Minibinder mutations against a Nitrososphaerota glucose-1-phosphate adenylyltransferase

The target is a glucose-1-phosphate adenylyltransferase protein from Nitrososphaerota, possibly a single domain of it.

Target sequence: MYGDTIFDFSLRNMIKQHKAKKAFTTMSLYEYKTNLEYGVINTSKTGKVTSWEEKPEIKANINMGCYVMEPGILKYIPKNKPYGMDDVIKKAMKNKKLVSSFITKKGFMDIGNKESYKQANEEFTKKSRKRQK

Starting binder: SRYPRSRALREAAAKMSGREVMEMLAAEPDAARRNEIARIAKEERLKRPGLSPERRRMIEEALRIGAEDPEPPQVVEEDGDDGLLLN

Here is the predicted structure of the unmutated complex.
């Protein structure tokens, strides 16, 4: 995967969207799509089979770990507990703060095994050197 | 200026966490001074060892945007150890 593709989004556009939406925090996301390797069975509350989906497509918005935030976010950081950004964001939402999403068009590589990860890293390095020239 | 001069602010910022910078920003009522604090904090972050190329690029872009915007929001990355990194 090329280096620009892994984190290739415009911070300038993310900030513009943040301001336009008057968000308290904006999260960078990308839409991940994959197919499950299984049949998925849905059941009712009583256990009756209600549907069968063979190898369905699953979509998820993956957190890319970059945020645009207002300083007021500090109020939601726990002082006496371990925390992650998910705890902070949940608390902001509970307090009616707008948390918006910035979904990039560039994909995050699916790094599903060691060899794929290795290859992606090598390709990223090559692309970085070429662009500097 | 009565409050720490740029040199004193840089010395403090060289060791400040992202949270500490955010606390300073939240306590500062003047927009121009908030912009200066944020700029200096980012400049000092660029000097710290262990900064990945991706994080360096992000901070540099945030600095460019901050030079154009009188009240930029803060760009933050999650440190894998539950910390906040101000970019």
């Amino acid at each position: 995967m090329y280096g620009d593709t892994i984190f290739d989004f415009s911070l300038r556009n993310m900030i513009k969207q943040h301001k336009a939406k008057k968000a308290f925090t904006t999260m960078s996301l990308y839409e991940y799509k994959t197919n499950l390797e299984y049949g998925v069975i849905n059941t009712s509350k009583t256990g009756k089979v209600t549907s069968w989906e063979e190898k369905p497509e699953i979509k998820a918005n993956i957190n890319m770990g970059c945020y645009v935030m207002e300083p007021g976010i500090l109020k939601y950081i726990p002082k006496n507990k371990p925390y992650g950004m998910d705890d902070v964001i949940k608390k902001a939402m509970k307090n009616k703060k707008l948390v918006s999403s910035f979904i990039t068009k560039k994909g995050f590589m699916d790094i599903g095994n060691k060899e794929s990860y290795k290859q992606a890293n090598e390709e990223f390095t090559k692309k970085s050197r070429k662009r500097q020239k | 200026s009565r409050y720490p001069r740029s040199r004193a602010l840089r010395e403090a910022a060289a060791k400040m966490s992202g949270r500490e910078v955010m606390e300073m920003l939240a306590a500062e009522p003047d927009a121009a001074r908030r912009n200066e604090i944020a700029r200096i904090a980012k400049e000092e972050r660029l000097k710290r060892p262990g900064l990945s190329p991706e994080r360096r690029r992000m901070i540099e872009e945030a600095l460019r945007i901050g030079a154009e915007d009188p009240e930029p929001p803060q760009v933050v990355e999650e440190d894998g150890d539950d910390g906040l990194l101000l970019n």

Every structure and outcome here is a computational prediction, with no laboratory measurement behind it.

The first candidate changes the binder's Glu54 to Pro and Glu77 to Ile, and is a better predicted binder than the starting design. Glu54, in helix 4, has no lasting target contact, whereas proline rests against the target's Ile6 and Phe7. In strand 1, Glu77 only grazes target Gly65, while isoleucine reaches Phe7. Nonpolar side chains probably suit this greasy patch better than charged ones, though the two mutations cannot be credited separately. This design becomes the reference, the running best on which new candidates are built and judged.

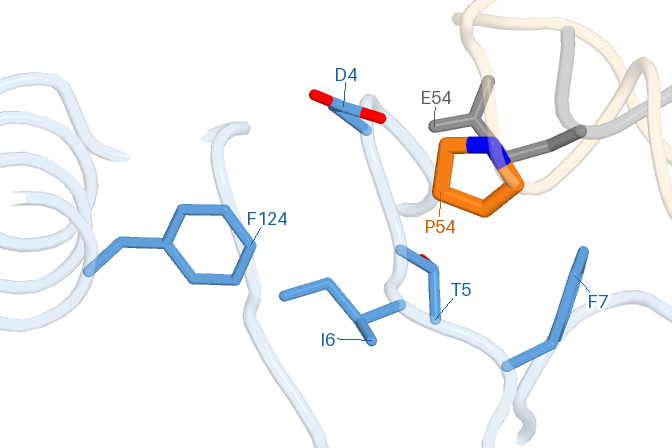
Glu54 to Pro near target Asp4, Ile6 and Phe7, with the old side chain gray, the new one orange and target residues blue. Here and below, any dashes link polar atoms that lie close in one sampled model; the discussion ignores those that don't recur across predictions.

Changing the binder's Gly83 to Pro leaves predicted binding about the same. Neither residue at this strand 2 position keeps contact with the target. Binder Arg55 picks up a contact with target Phe7, to no evident benefit, and the reference stands.

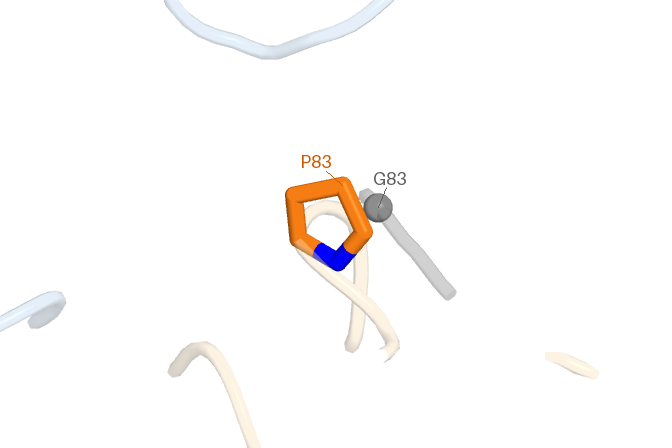
Gly83 to Pro, with no target residue near enough to draw.

Gly66 to Ala, in binder helix 4, is a predicted gain. The contacts do not explain it: neither residue engages the target, and binder Met22 even loses its contact with target Met69. Alanine favors helices more than glycine does, so it may steady the helix that carries several interface residues. Ala66 joins the reference.

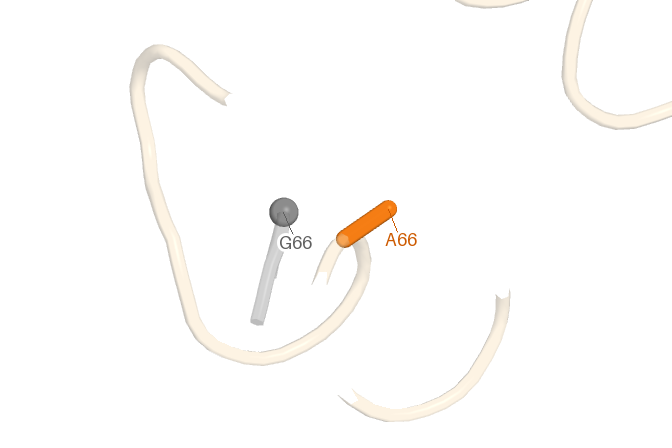
Gly66 to Ala, with no target residue within drawing range.

With Met22 to Ile and Glu61 to Lys, the binder comes out behind in the prediction. Met22, in helix 2, lies against the target's Leu74 and Ile77, and the shorter isoleucine reaches only Ile77. Glu61, in helix 4, leans on target Leu11 and forms a salt bridge with Arg12. Lysine hardly meets Leu11 and brings a positive charge where a negative one paired with the arginine. Either change could be responsible, and neither is kept.

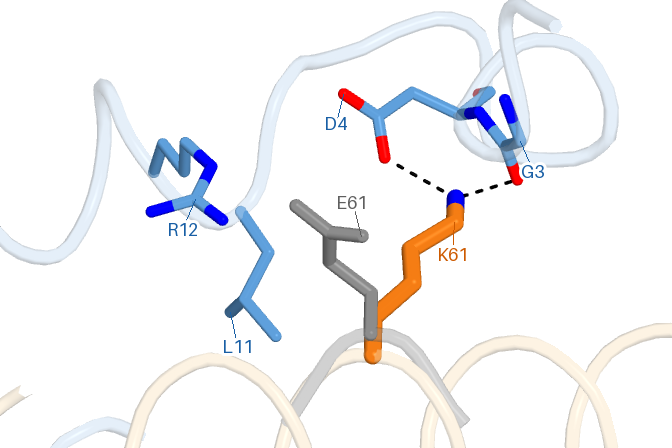
Glu61 to Lys beside target Leu11 and Arg12.

A candidate carrying Pro53 to Tyr and Arg55 to Trp, both in binder helix 4, is predicted to bind more weakly. Pro53 has no stable contact, while tyrosine lies against target Phe124 and hydrogen-bonds through its backbone to Asn121. Tryptophan keeps Arg55's contact with target Phe7 and adds Met64, but gives up a hydrogen bond to the Tyr2 backbone. The binder also shifts on the target, and its Glu78 stops packing against target Gly65. The large rings may be accommodated at the expense of the wider fit, and both are dropped.

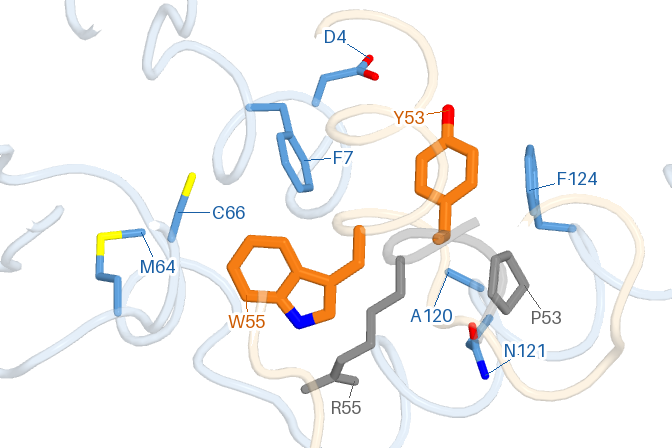
Arg55 to Trp and Pro53 to Tyr among target Phe7, Met64, Asn121 and Phe124.

Arg57 to His is predicted to be harmless. Although it sits in binder helix 4, this position holds no consistent target contact with either side chain. A new hydrogen bond from binder Arg19 to the backbone of target Lys81 brings no clear advantage, so Arg57 stays.

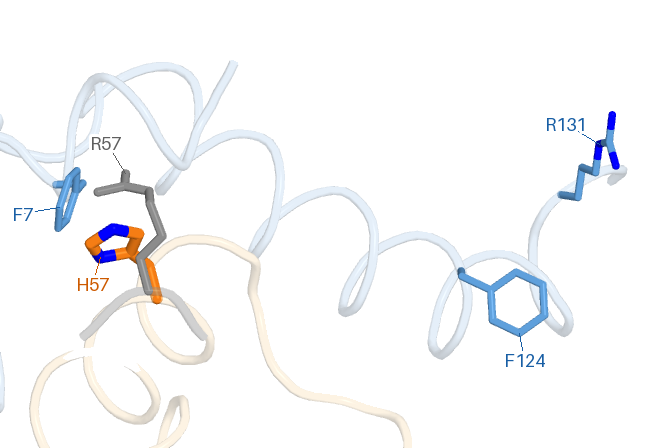
Arg57 to His, with target Phe7, Phe124 and Arg131 nearby.

Mutating the binder's Met22 to Tyr and Arg55 to Asp gives a predicted loss. Tyrosine retains methionine's contacts with target Leu74 and Ile77 and adds Tyr83. Aspartate hydrogen-bonds to the backbone of target Met1 instead of Tyr2 and leaves Phe7. The binder settles differently, and its Met58 also comes away from Phe7. Poorer coverage of that ring may matter, but the result cannot be assigned to either mutation. The reference is unchanged.

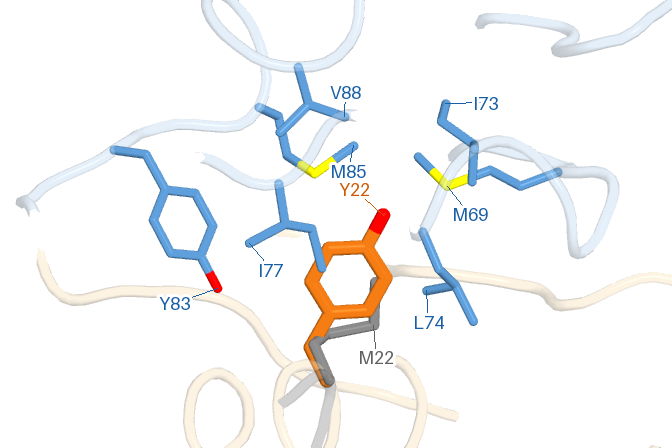
Met22 to Tyr near target Leu74, Ile77 and Tyr83, with the old binder overlaid on the new pose.

Ala13 to Leu makes no appreciable difference to the prediction. This position in binder helix 1 is off the interface before and after, so the larger nonpolar side chain has no target surface to cover. It is not carried forward.

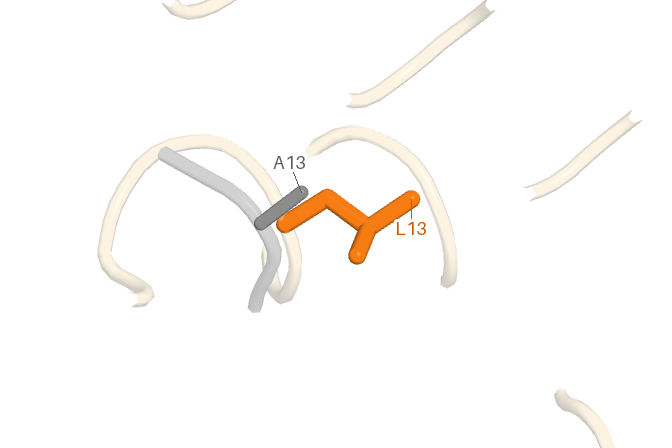
Ala13 to Leu, too far from the target for any of its residues to be drawn.

Changing the binder's Arg55 to Lys alone comes out level in the prediction. Lysine keeps the positive charge but loses both the hydrogen bond to target Tyr2 and the contact with Phe7. Those interactions therefore seem dispensable, which suggests that losing them is not enough to explain the earlier setbacks involving this position. The reference keeps arginine.

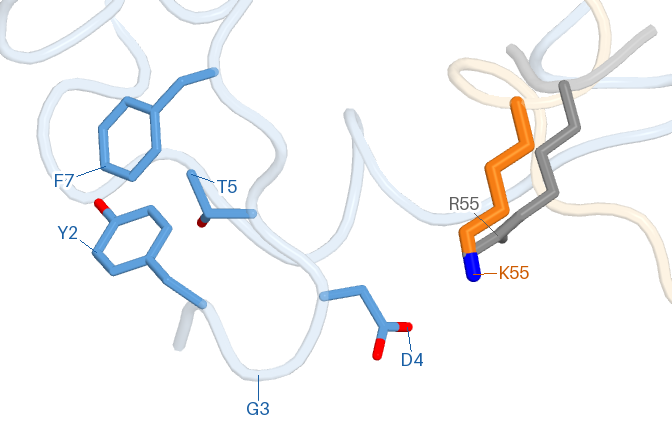
Arg55 to Lys beside target Tyr2, Asp4 and Phe7.

Ile77 to Tyr, in binder strand 1, is predicted to be harmful. Isoleucine touches target Phe7, whereas tyrosine lies against Cys66 instead. The bulky ring may fit poorly here, between binder residues that hydrogen-bond to the target's backbone. Ile77 remains.

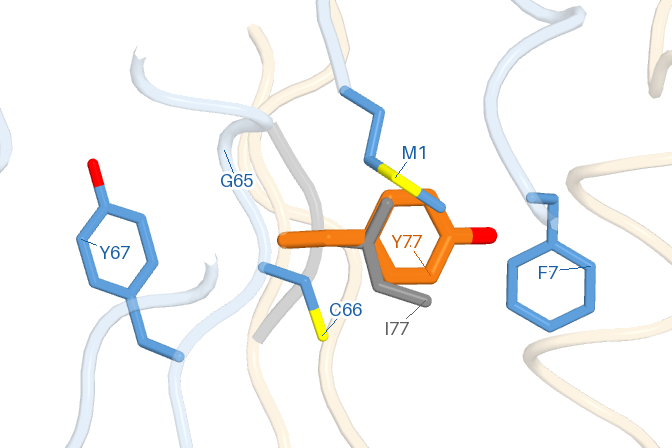
Ile77 to Tyr near target Phe7, Gly65, Cys66 and Tyr67.

The candidate with Ala31 to Arg and Gln74 to Leu is predicted to bind more tightly. In binder helix 3, alanine is out of contact and arginine merely brushes target Pro71. In strand 1, leucine preserves glutamine's backbone hydrogen bond with target Met69 and adds packing against the target's Met69, Pro71 and Leu74. Covering this nonpolar patch is the likelier source of the gain, although the mutations are not tested apart. Both enter the reference.

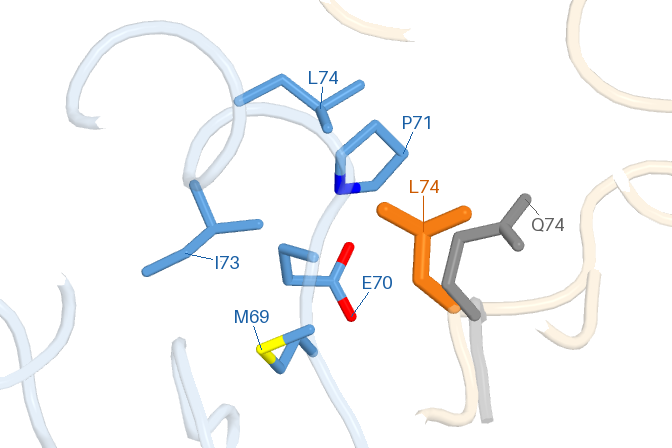
Gln74 to Leu against the target's Met69, Pro71 and Leu74.

Arg31 to Asn together with Leu74 to Ala makes a poorer predicted binder. Asparagine, like arginine, only skims target Pro71. Alanine keeps the backbone hydrogen bond and some contact with Met69, but cannot reach the target's Pro71 or Leu74. This supports the inference that binder position 74 benefits from a sizable nonpolar side chain, and the reference holds.

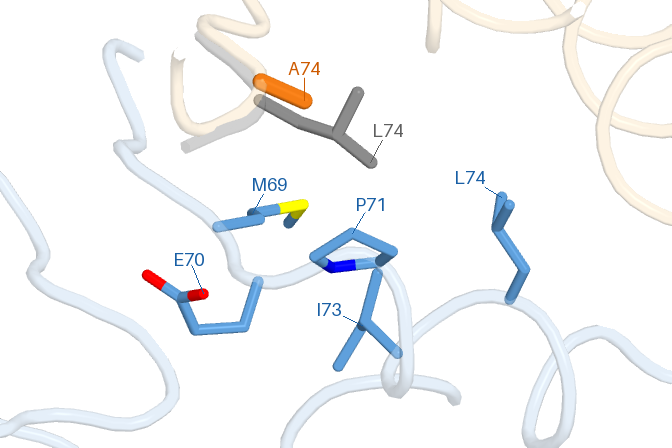
Binder Leu74 to Ala facing the target's Met69, Pro71 and Leu74.

Met58 to Lys, in binder helix 4, has a neutral predicted effect. Methionine nestles against the target's Phe7, Phe9 and Leu11. Lysine still packs against Phe9 and Leu11, and it hydrogen-bonds to the backbones of Phe7 and Phe9. Its long carbon chain probably stands in for methionine while its charged tip finds polar partners. Met58 is retained.

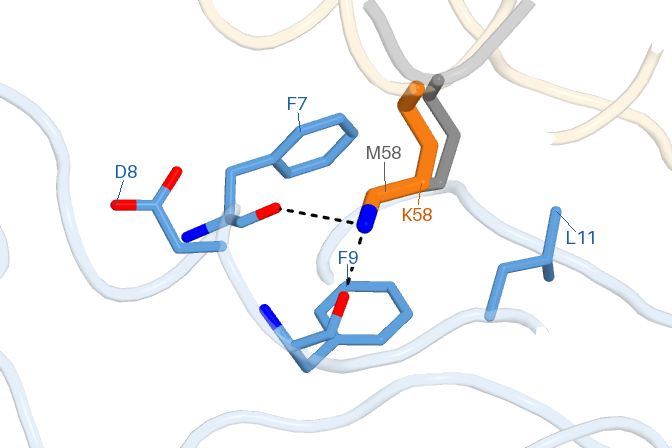
Met58 to Lys beside target Phe7, Phe9 and Leu11.

Changing the binder's Ile65 to Thr and Ile77 to Thr yields neither a predicted gain nor a loss. Ile65, in helix 4, touches target Leu11, Arg12 and Ile15, of which threonine keeps only Ile15. Ile77 just grazes target Gly65 and Cys66 in the current reference, and threonine rests on Cys66. Threonine branches as isoleucine does, which may explain the tolerance, though opposing effects could also cancel. Both isoleucines stay.

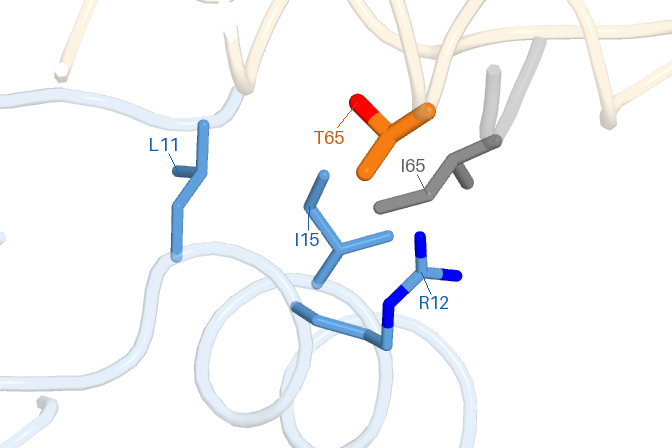
Ile65 to Thr near target Leu11, Arg12 and Ile15.

Val75 to Ala with Glu78 to Phe, both in binder strand 1, produces a large predicted loss. Valine sits against target Leu11, while alanine leaves it and makes only a glancing contact with Tyr67. Phenylalanine keeps Glu78's backbone hydrogen bond with target Gly65 and packs against Tyr67 and Met85, but loses the packing on Gly65 and the hydrogen bond to Tyr67. The strand thus gives up both a nonpolar and a polar anchor, and either may matter. The candidate is set aside.

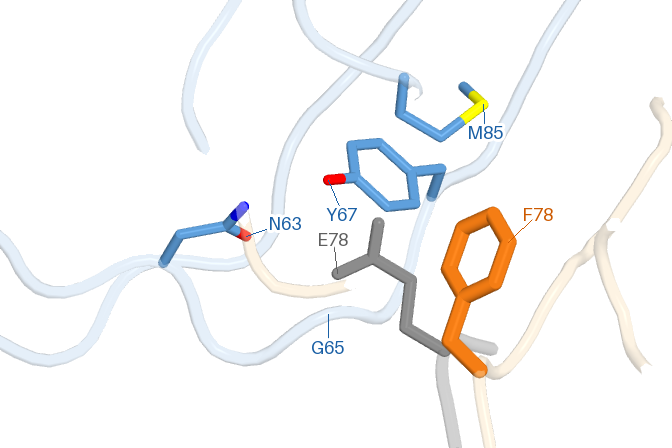
Glu78 to Phe among target Gly65, Tyr67 and Met85.

Combining Leu74 to Ala with Glu78 to Phe puts the binder far behind in the prediction. Its position shifts, and the backbone hydrogen bonds from these residues to target Met69 and Gly65 both disappear. Alanine is left barely reaching target Val68 and Met69, and phenylalanine barely reaching Gly65, suggesting that the strand has loosened at both ends. Phe78 is common to both large losses, which makes it suspect, but it is never tested alone. Neither mutation is kept.

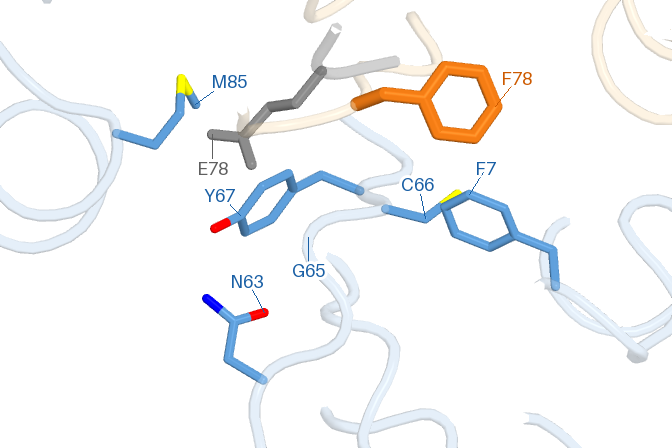
Glu78 to Phe near target Gly65, Cys66, Tyr67 and Met85.

The best design overall carries Ala31 to Arg, Glu54 to Pro, Gly66 to Ala, Gln74 to Leu and Glu77 to Ile. It is a far better predicted binder than the start, and its interface is modelled with confidence.

Final binder: SRYPRSRALREAAAKMSGREVMEMLAAEPDRARRNEIARIAKEERLKRPGLSPPRRRMIEEALRIAAEDPEPPLVVIEDGDDGLLLN

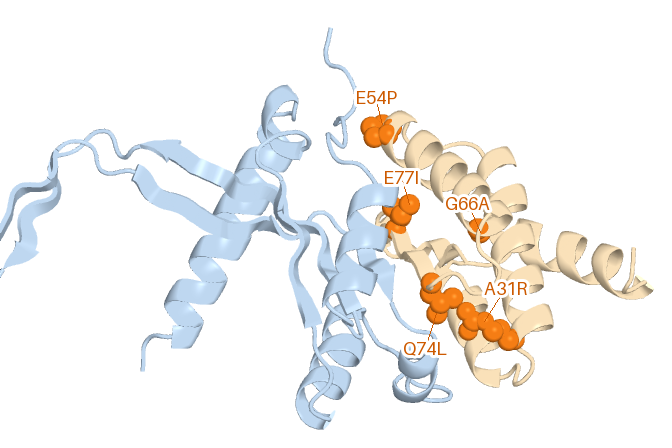
The whole final complex, with the target pale blue, the binder pale orange and the side chains that differ from the start as orange spheres.

Against this target, the predictions favor a binder strand whose positions 74, 76 and 78 pair with the backbone of target Met69, Tyr67 and Gly65. On that strand they favor leucine at 74 to cover the patch around target Pro71, valines at 75 and 76, a compact residue such as isoleucine or threonine at 77, and glutamate at 78 to hydrogen-bond with target Tyr67.

In binder helix 4, the favored arrangement sets Pro54 against target Ile6 and Phe7, a long flexible side chain at 58 against Phe9 and Leu11, isoleucine or threonine at 65 against Ile15, and alanine rather than glycine at 66. Binder Glu61 and Glu68 pair with target Arg12, and nearby Asp69 with Lys19, while binder Met22 covers the target's Leu74 and Ile77. Several of these contacts are retained without being tested individually.

The predictions disfavor tyrosine at binder position 77. On the evidence of paired mutations, they also argue against trimming 74 or 75 to alanine, reversing the charge at 61, and placing aromatic rings at 22, 53, 55 or, especially, 78.